The target is bL21m, a protein of the large subunit of the vertebrate mitochondrial ribosome. Its binding site is a beta strand with a backbone open to pairing, flanked by loops and by leucines from nearby helical segments.

Target sequence: MGQYGRLFAVVHFASRQWKVTSEDLILIGNELDLACGERIRLEKVLLVGADNFTLLGKPLLRKDLVRVEATVIEKTESWPRIIMRFRKRRNFKKKRIVTTPQTVLRINSIEIAPCLL

Starting design, a 64-residue minibinder: DLEYEIKRYKKIIKNLGKDEILIPNLKYSSYRFKGYEDVERFAKKVGAEAFFQDGEPYILLEKN

Computed backbone of the complex, before any changes:
């Protein structure tokens, strides 16, 4: 029985806070040591809420109260950037194309322990 | 039923950690509150504080 409808959470992950709900995609600006399709738990949850309540941590909620699950969807690279370095020796130019790794996560579910509600 | 809600909220306070705050919107309660005084009376029986925001009654639950 879905007493509280759609949940949202604010999680701390990869040095940022993310406001998420089920089926959101988030773009992490670095490579994670995880395979595509791997399911993970986002453990640092700052708050969880719905239309009818808000649950706040000071600063984090206990792990047994809330579970936010995500799946690694894609490992990709940022938009390429060109870095040019001029070397006076021998009139030589060097170009460097730079991309940074990125990871896409999908938020599968947000759950709250039933003993609380 | 008012007694059911009081018992349920007291259980919630007991189960909260000391660094956790739960703020239900009493508009969604199974018991129909009839105004500010009714809400405040309920909150006092629960051992918590109530407040109103945008015309909606909330109760702030935290471990004592």
């Amino acid at each position: 029985m879905g007493q509280y409808g759609r949940l949202f959470a604010v999680v701390h992950f990869a040095s940022r806070q993310w406001k998420v709900t089920s089926e959101d995609l988030i773009l992490i600006g670095n490579e994670l040591d995880l395979a595509c399709g791997e399911r993970i738990r986002l453990e640092k949850v700052l708050l969880v809420g719905a239309d009818n309540f808000t649950l706040l941590g000071k600063p984090l909620l206990r792990k047994d109260l809330v579970r936010v699950e995500a799946t690694v969807i894609e490992k990709t690279e940022s938009w390429p950037r060109i870095i040019m370095r001029f070397r006076k020796r021998r009139n030589f130019k060097k170009k460097r194309i730079v991309t940074t790794p990125q990871t896409v996560l999908r938020i599968n579910s947000i759950e709250i322990a039933p003993c609380l509600l | 039923d008012l007694e059911y809600e009081i018992k349920r909220y007291k259980k919630i306070i007991k189960n909260l950690g000391k660094d956790e705050i739960l703020i239900p919107n009493l508009k969604y309660s199974s018991y129909r509150f009839k105004g500010y005084e009714d809400v405040e009376r309920f909150a006092k029986k629960v051992g918590a504080e109530a407040f109103f925001q945008d015309g909606e009654p909330y109760i702030l639950l935290e471990k004592n």

All structures and binding changes described here are a computational model's assessment of predicted interfaces, and none is measured.

At the start, the binder's first strand runs alongside the target strand. Binder Asp19, Ile21, Ile23 and Asn25 form backbone hydrogen bonds with target Lys58, Leu56, Thr54 and Asn52, respectively. The binder's first helix also reaches the site, with Ile12 resting on target Leu116 and the Asn15 backbone hydrogen bonding to target Arg62. Each mutant is made from the running best, initially this design, and compared with it.

The first mutant is E20F. Binder Glu20, on the pairing strand, lies against target Arg62 and Leu65 and forms a salt bridge with the arginine. The calculation strongly disfavors the mutation, and Glu20 stays. The mutant cannot be placed reliably on the target, so there are no new contacts to interpret. Exchanging a charge pair for a bulky ring may be more than the starting design can accommodate.

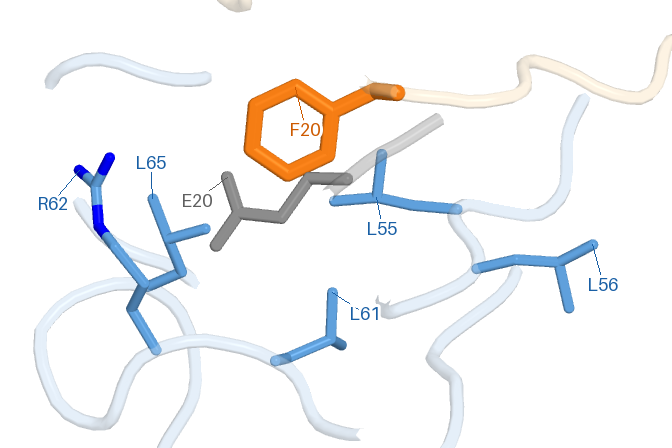
E20F, with the old side chain in gray, the new one in orange and target residues, including Leu55, Arg62 and Leu65, in blue. Each close-up shows one of several predicted models, with close polar atoms joined by dashes; the description keeps to bonds found in a majority of the models.

Y28F removes the hydroxyl from binder Tyr28, a loop residue that leans on target Asn52. This mutant is disfavored and set aside. Phe28 touches target Asp51 as well as Asn52, while binder Asp19 loses its packing against target Lys58. The hydroxyl may suit this polar patch better than a bare phenyl ring does, although no lost hydrogen bond is evident.

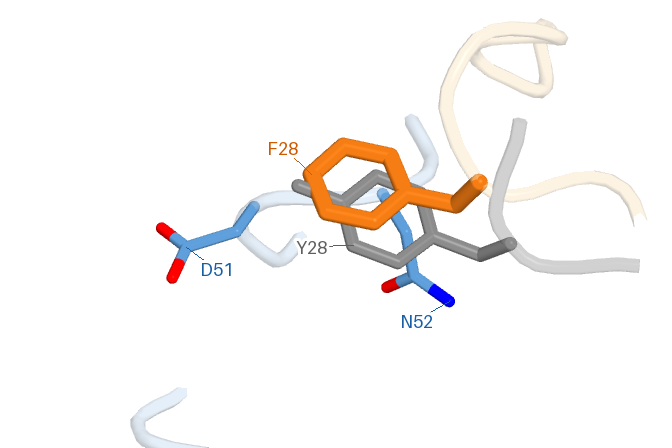
Y28F beside target Asp51 and Asn52.

I21V shortens binder Ile21, which pairs with the backbone of target Leu56 and packs against Leu56 and Lys58. The calculation is indifferent, so isoleucine remains. Val21 keeps the backbone bond and the Lys58 contact but gives up packing on Leu56. Elsewhere, binder Asn15 and Asn25 gain hydrogen bonds to the backbones of target Cys115 and Asp51, and binder Tyr28 reaches Asp51. These gains may offset the loss.

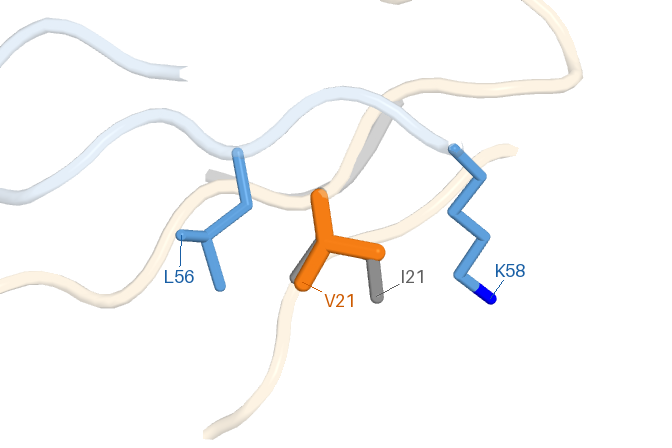
I21V with target Leu56 and Lys58.

L22V puts a shorter, beta-branched side chain in place of binder Leu22, a strand residue seated on target Phe53 and Leu55. It is heavily disfavored by the calculation and is dropped. No dependable bound arrangement emerges. A plausible reading is that valine, though hydrophobic, lacks the reach to cover this nonpolar patch.

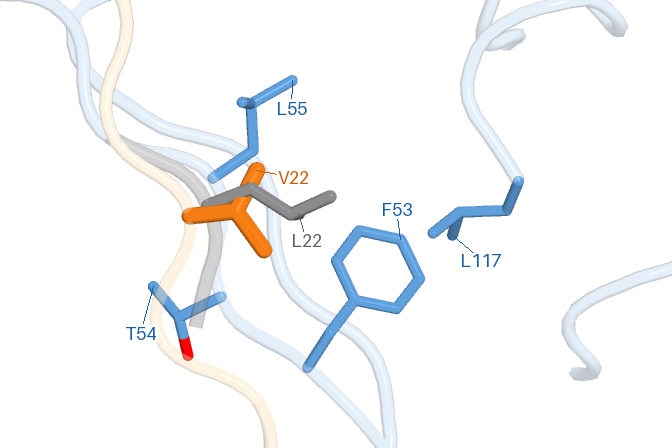
L22V near target Phe53, Thr54, Leu55 and Leu117.

D19N neutralizes binder Asp19, which meets target Lys58 through both a backbone hydrogen bond and packing. The calculation favors this mutant, and it becomes the running best. Asn19 retains both interactions, and binder Tyr28 gains contact with target Asp51. The contacts do not readily explain the gain, since removing a negative charge beside a lysine would not ordinarily be expected to help.

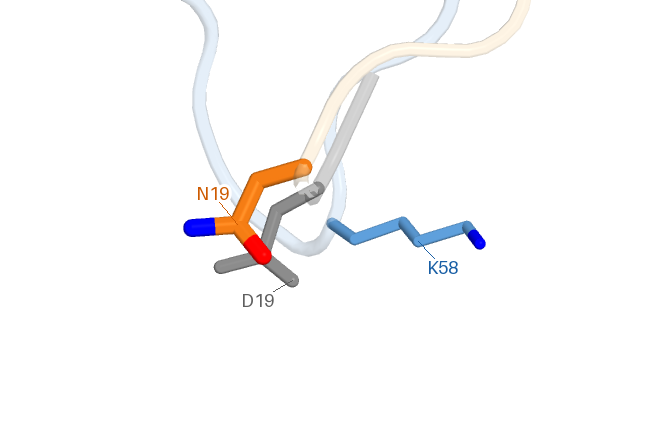
D19N next to target Lys58.

L22Q introduces an amide at binder Leu22, which in the running best touches target Met1, Phe53 and Leu55. The mutation is disfavored by a wide margin, and leucine is retained. The model finds no convincing placement for the binder. Glutamine has the length that valine lacks, but its polar tip is probably costly to bury among hydrophobic side chains.

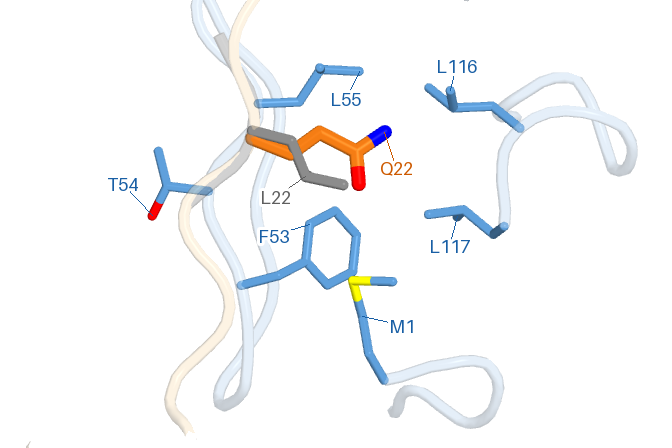
L22Q laid onto the earlier design's pose, near target Met1, Phe53, Leu55 and Leu116.

P24V replaces binder Pro24, which sits in the pairing strand against target Met1. It is favored by the calculation and joins D19N in the running best. Val24 only grazes target Met1, Asn52 and Phe53. Binder Asn15 now packs against target Cys115 and binder Glu20 hydrogen bonds to the backbone of target Arg62, while binder Leu16 loses contact with target Leu116. Given so little direct contact, the benefit may come from valine fitting strand geometry better than proline.

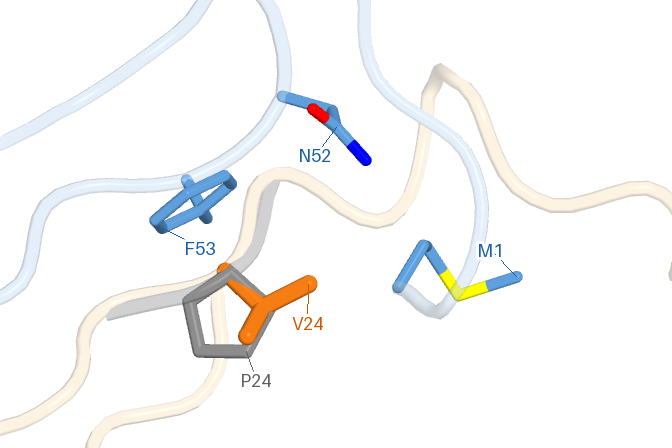
P24V with target Met1, Asn52 and Phe53.

In the binder's first helix, R8I exchanges Arg8, which rests on target Met1, for a branched hydrophobic residue. The result is neutral, and the mutation is not adopted. Ile8 makes no lasting contact with the target, suggesting that the arginine's contact with Met1 contributes little.

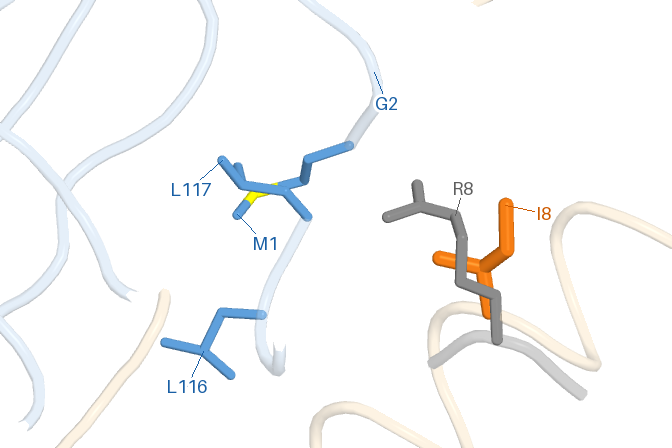
R8I in the vicinity of target Met1, Gly2, Leu116 and Leu117.

D38E lengthens binder Asp38, a residue of the second helix with no consistent target contact. The calculation has no real preference, and Asp38 stays. Glu38 does not engage the target either, so an unchanged charge away from the interface presumably leaves the site undisturbed.

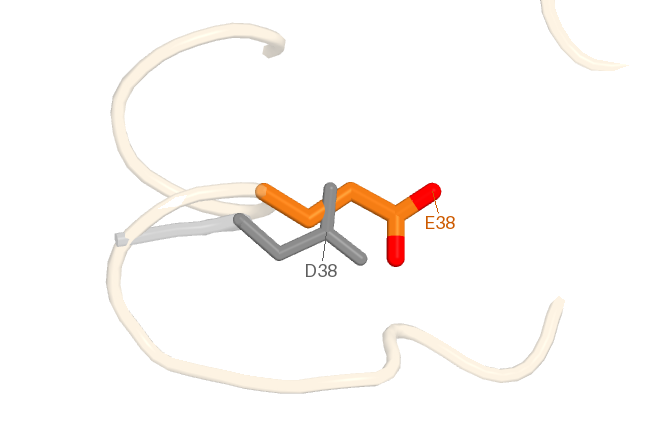
D38E, with no target residue close enough to be drawn.

K18E reverses the charge of binder Lys18, which lies in the loop before the pairing strand and holds no stable contact with the target. The mutant comes out level with the running best, which is kept. Glu18 finds no partner, apparently sitting too far from target Lys58 and Arg62 to benefit from their positive charge.

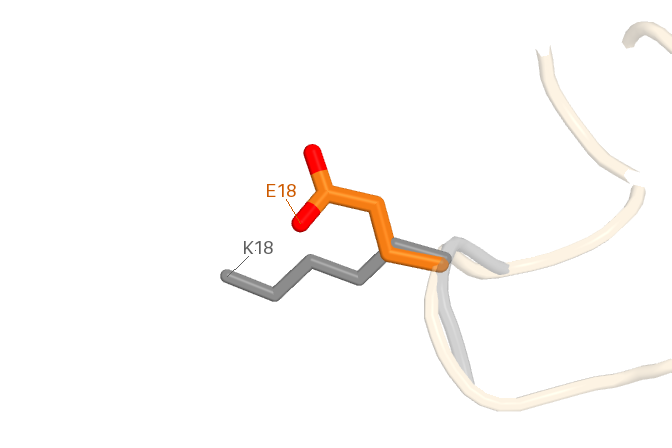
K18E, with no target residue within drawing distance.

L22K places a positive charge at binder Leu22, currently against target Phe53 and Leu55. The calculation disfavors it sharply, and it is discarded. Again the binder has no trustworthy position on the target. Together with valine and glutamine, lysine suggests that this patch needs both the nonpolar character and the shape of leucine.

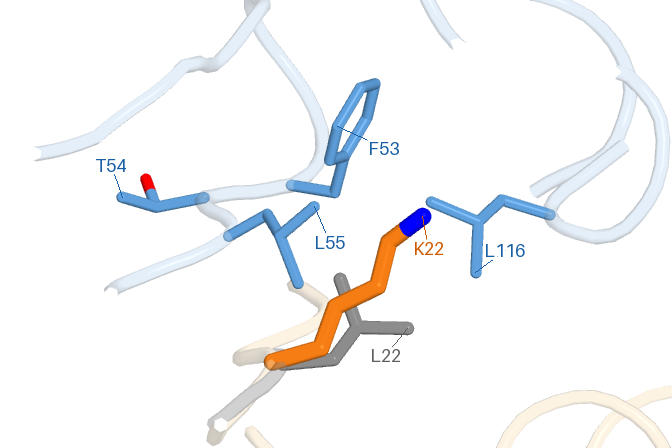
L22K superimposed on the earlier design's pose, with target Phe53, Thr54, Leu55 and Leu116.

I21L moves the branch point of binder Ile21, still backbone-paired with target Leu56 and packed against Leu56 and Lys58. It is neither favored nor disfavored, so the running best stands. Leu21 reproduces those contacts, and binder Tyr9 gains a hydrogen bond to the backbone of target Met1. This position seems to accept various aliphatic shapes while the backbone pairing holds.

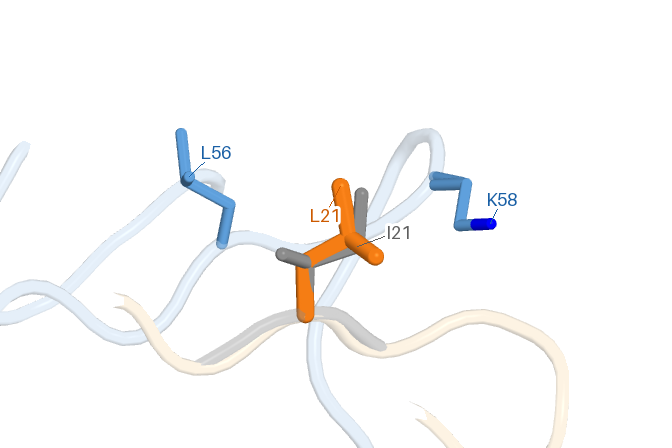
I21L alongside target Leu56 and Lys58.

E20F is now made on the D19N/P24V background. Here binder Glu20 touches target Leu61, Arg62 and Leu65, forming a salt bridge with Arg62 and a hydrogen bond to its backbone. The calculation favors the mutation, making D19N/P24V/E20F the running best.

Phe20 gives up the glutamate's contacts and settles on target Leu55. Binder Leu16 also gains packing on Leu55, plus a hydrogen bond from its backbone to target Arg62, and binder Ile12 reaches target Met1. In exchange, binder Asn19 stops packing on target Lys58, and binder Leu22 on target Phe53. A fuller hydrophobic cluster around Leu55 probably outweighs the lost salt bridge. Since the same mutation is strongly disfavored in the starting design, its benefit appears to depend on D19N, P24V or both, and no mutant separates these possibilities.

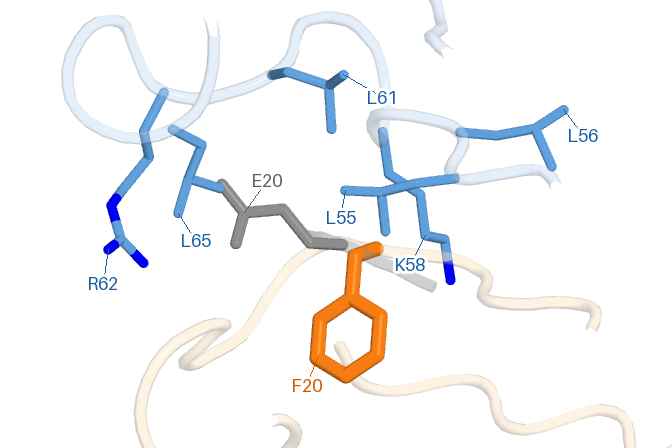
E20F among target Leu55, Lys58, Leu61, Arg62 and Leu65.

Q53E adds a negative charge at binder Gln53, on the second strand and without a regular target partner. The calculation registers essentially no change, and glutamine is kept. Binder Glu53 likewise stays clear of the target, which probably explains why its charge matters so little.

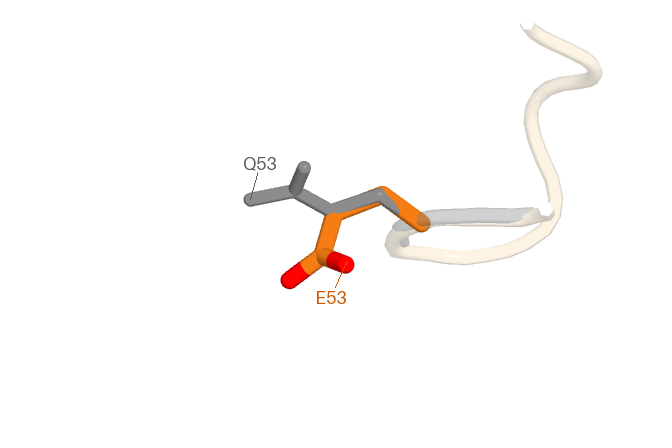
Q53E, with no target residue near enough to appear.

L16D puts a short acidic side chain at binder Leu16, a first-helix residue that packs against target Leu55, Leu65 and Leu116 and bonds to Arg62 through its backbone. This mutant is strongly disfavored and goes no further. Asp16 merely brushes Arg62. Binder Ile12 loses target Met1, and binder Asn15 loses its hydrogen bonds to target Arg62 and Cys115. New hydrogen bonds run from binder Arg8 to the backbones of target Cys115 and Leu117, and from binder Tyr9 to that of Leu116. The helix seems to shift rather than bury a charge among leucines, and the new bonds evidently do not compensate.

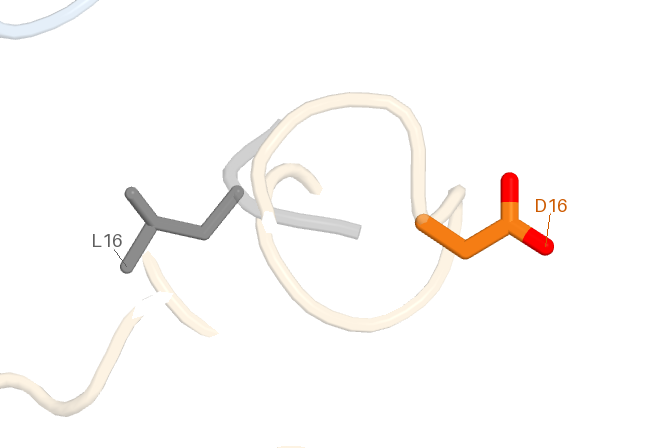
L16D, with the old binder laid onto the new pose and no target residue close enough to be drawn.

Y28R substitutes a long, positive side chain for binder Tyr28, which lies against target Asp51 and Asn52. The calculation treats the two designs about equally, and tyrosine stays. Arg28 makes only glancing contact with Asp51 and forms no salt bridge. A loose attraction to the aspartate may balance the lost packing, or that packing may count for little.

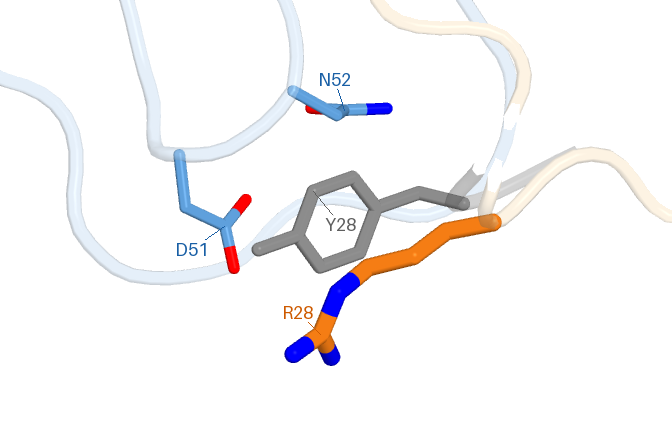
Y28R near target Asp51 and Asn52.

N25L makes binder Asn25 nonpolar at the point where it pairs with the backbone of target Asn52 and packs against that residue. The outcome is a near tie, leaving the running best unchanged. Leu25 preserves both interactions, so the backbone probably matters more here than the side-chain amide.

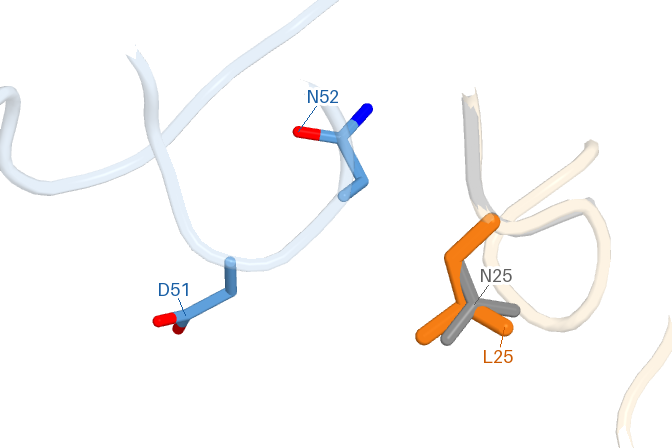
N25L with target Asp51 and Asn52.

Y28H gives binder Tyr28, still against target Asp51 and Asn52, a smaller polar ring. The calculation is neutral toward it, and it is not carried forward. His28 has no persistent target contact, which implies that packing here is dispensable. Phenylalanine keeps that packing yet is disfavored, so polarity may matter more, though that comparison comes from an earlier background.

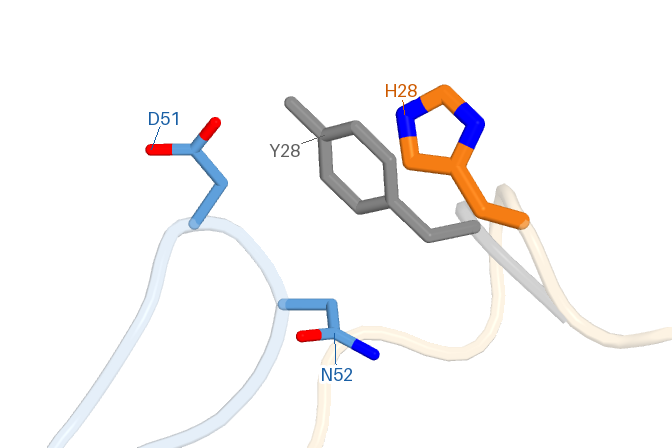
Y28H beside target Asp51 and Asn52.

The best design overall is D19N/E20F/P24V. The calculation strongly favors it over the start, and its interface is predicted with confidence.

Final sequence: DLEYEIKRYKKIIKNLGKNFILIVNLKYSSYRFKGYEDVERFAKKVGAEAFFQDGEPYILLEKN

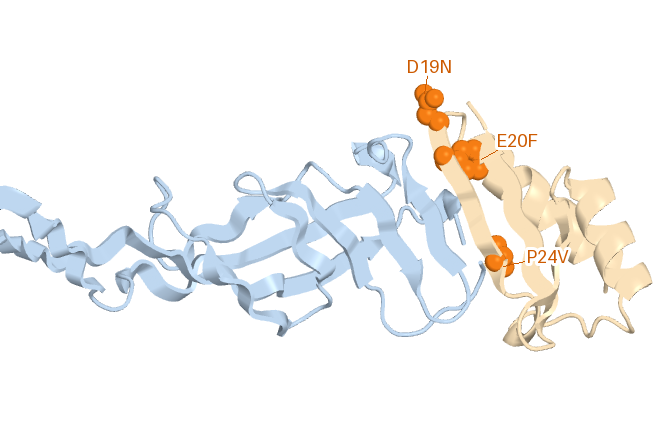
The whole final complex, with the target in pale blue, the binder in pale orange and the side chains that differ from the start as orange spheres.

Against this target, the predictions favor a binder that pairs a strand with the target's backbone and covers the adjacent leucines. Binder positions 19, 21, 23 and 25 supply the backbone hydrogen bonds, and the side chains tested there have some latitude: isoleucine, valine or leucine at 21, and asparagine or leucine at 25. Asparagine is preferred to aspartate at 19, and valine to proline at 24. In the final model, binder Glu62 and Asn64 also engage target Lys58, while binder Tyr9 and Asn15 hydrogen bond to the backbones of target Met1 and Cys115, though no mutant tests these residues.

The clearest side-chain demands center on target Leu55, where binder Leu16, Phe20 and Leu22 converge, with binder Ile12 covering target Met1 and Leu116 nearby. The predictions favor leucine at both 16 and 22, and favor phenylalanine at 20 only in the design already carrying Asn19 and Val24. They argue against an acidic residue at 16, a shorter, polar or charged residue at 22 and, more tentatively, a wholly nonpolar ring at 28. The substitutions tried at binder positions 8, 18, 38 and 53 leave predicted binding about the same, so the features to preserve are the paired strand and the hydrophobic cluster beside it.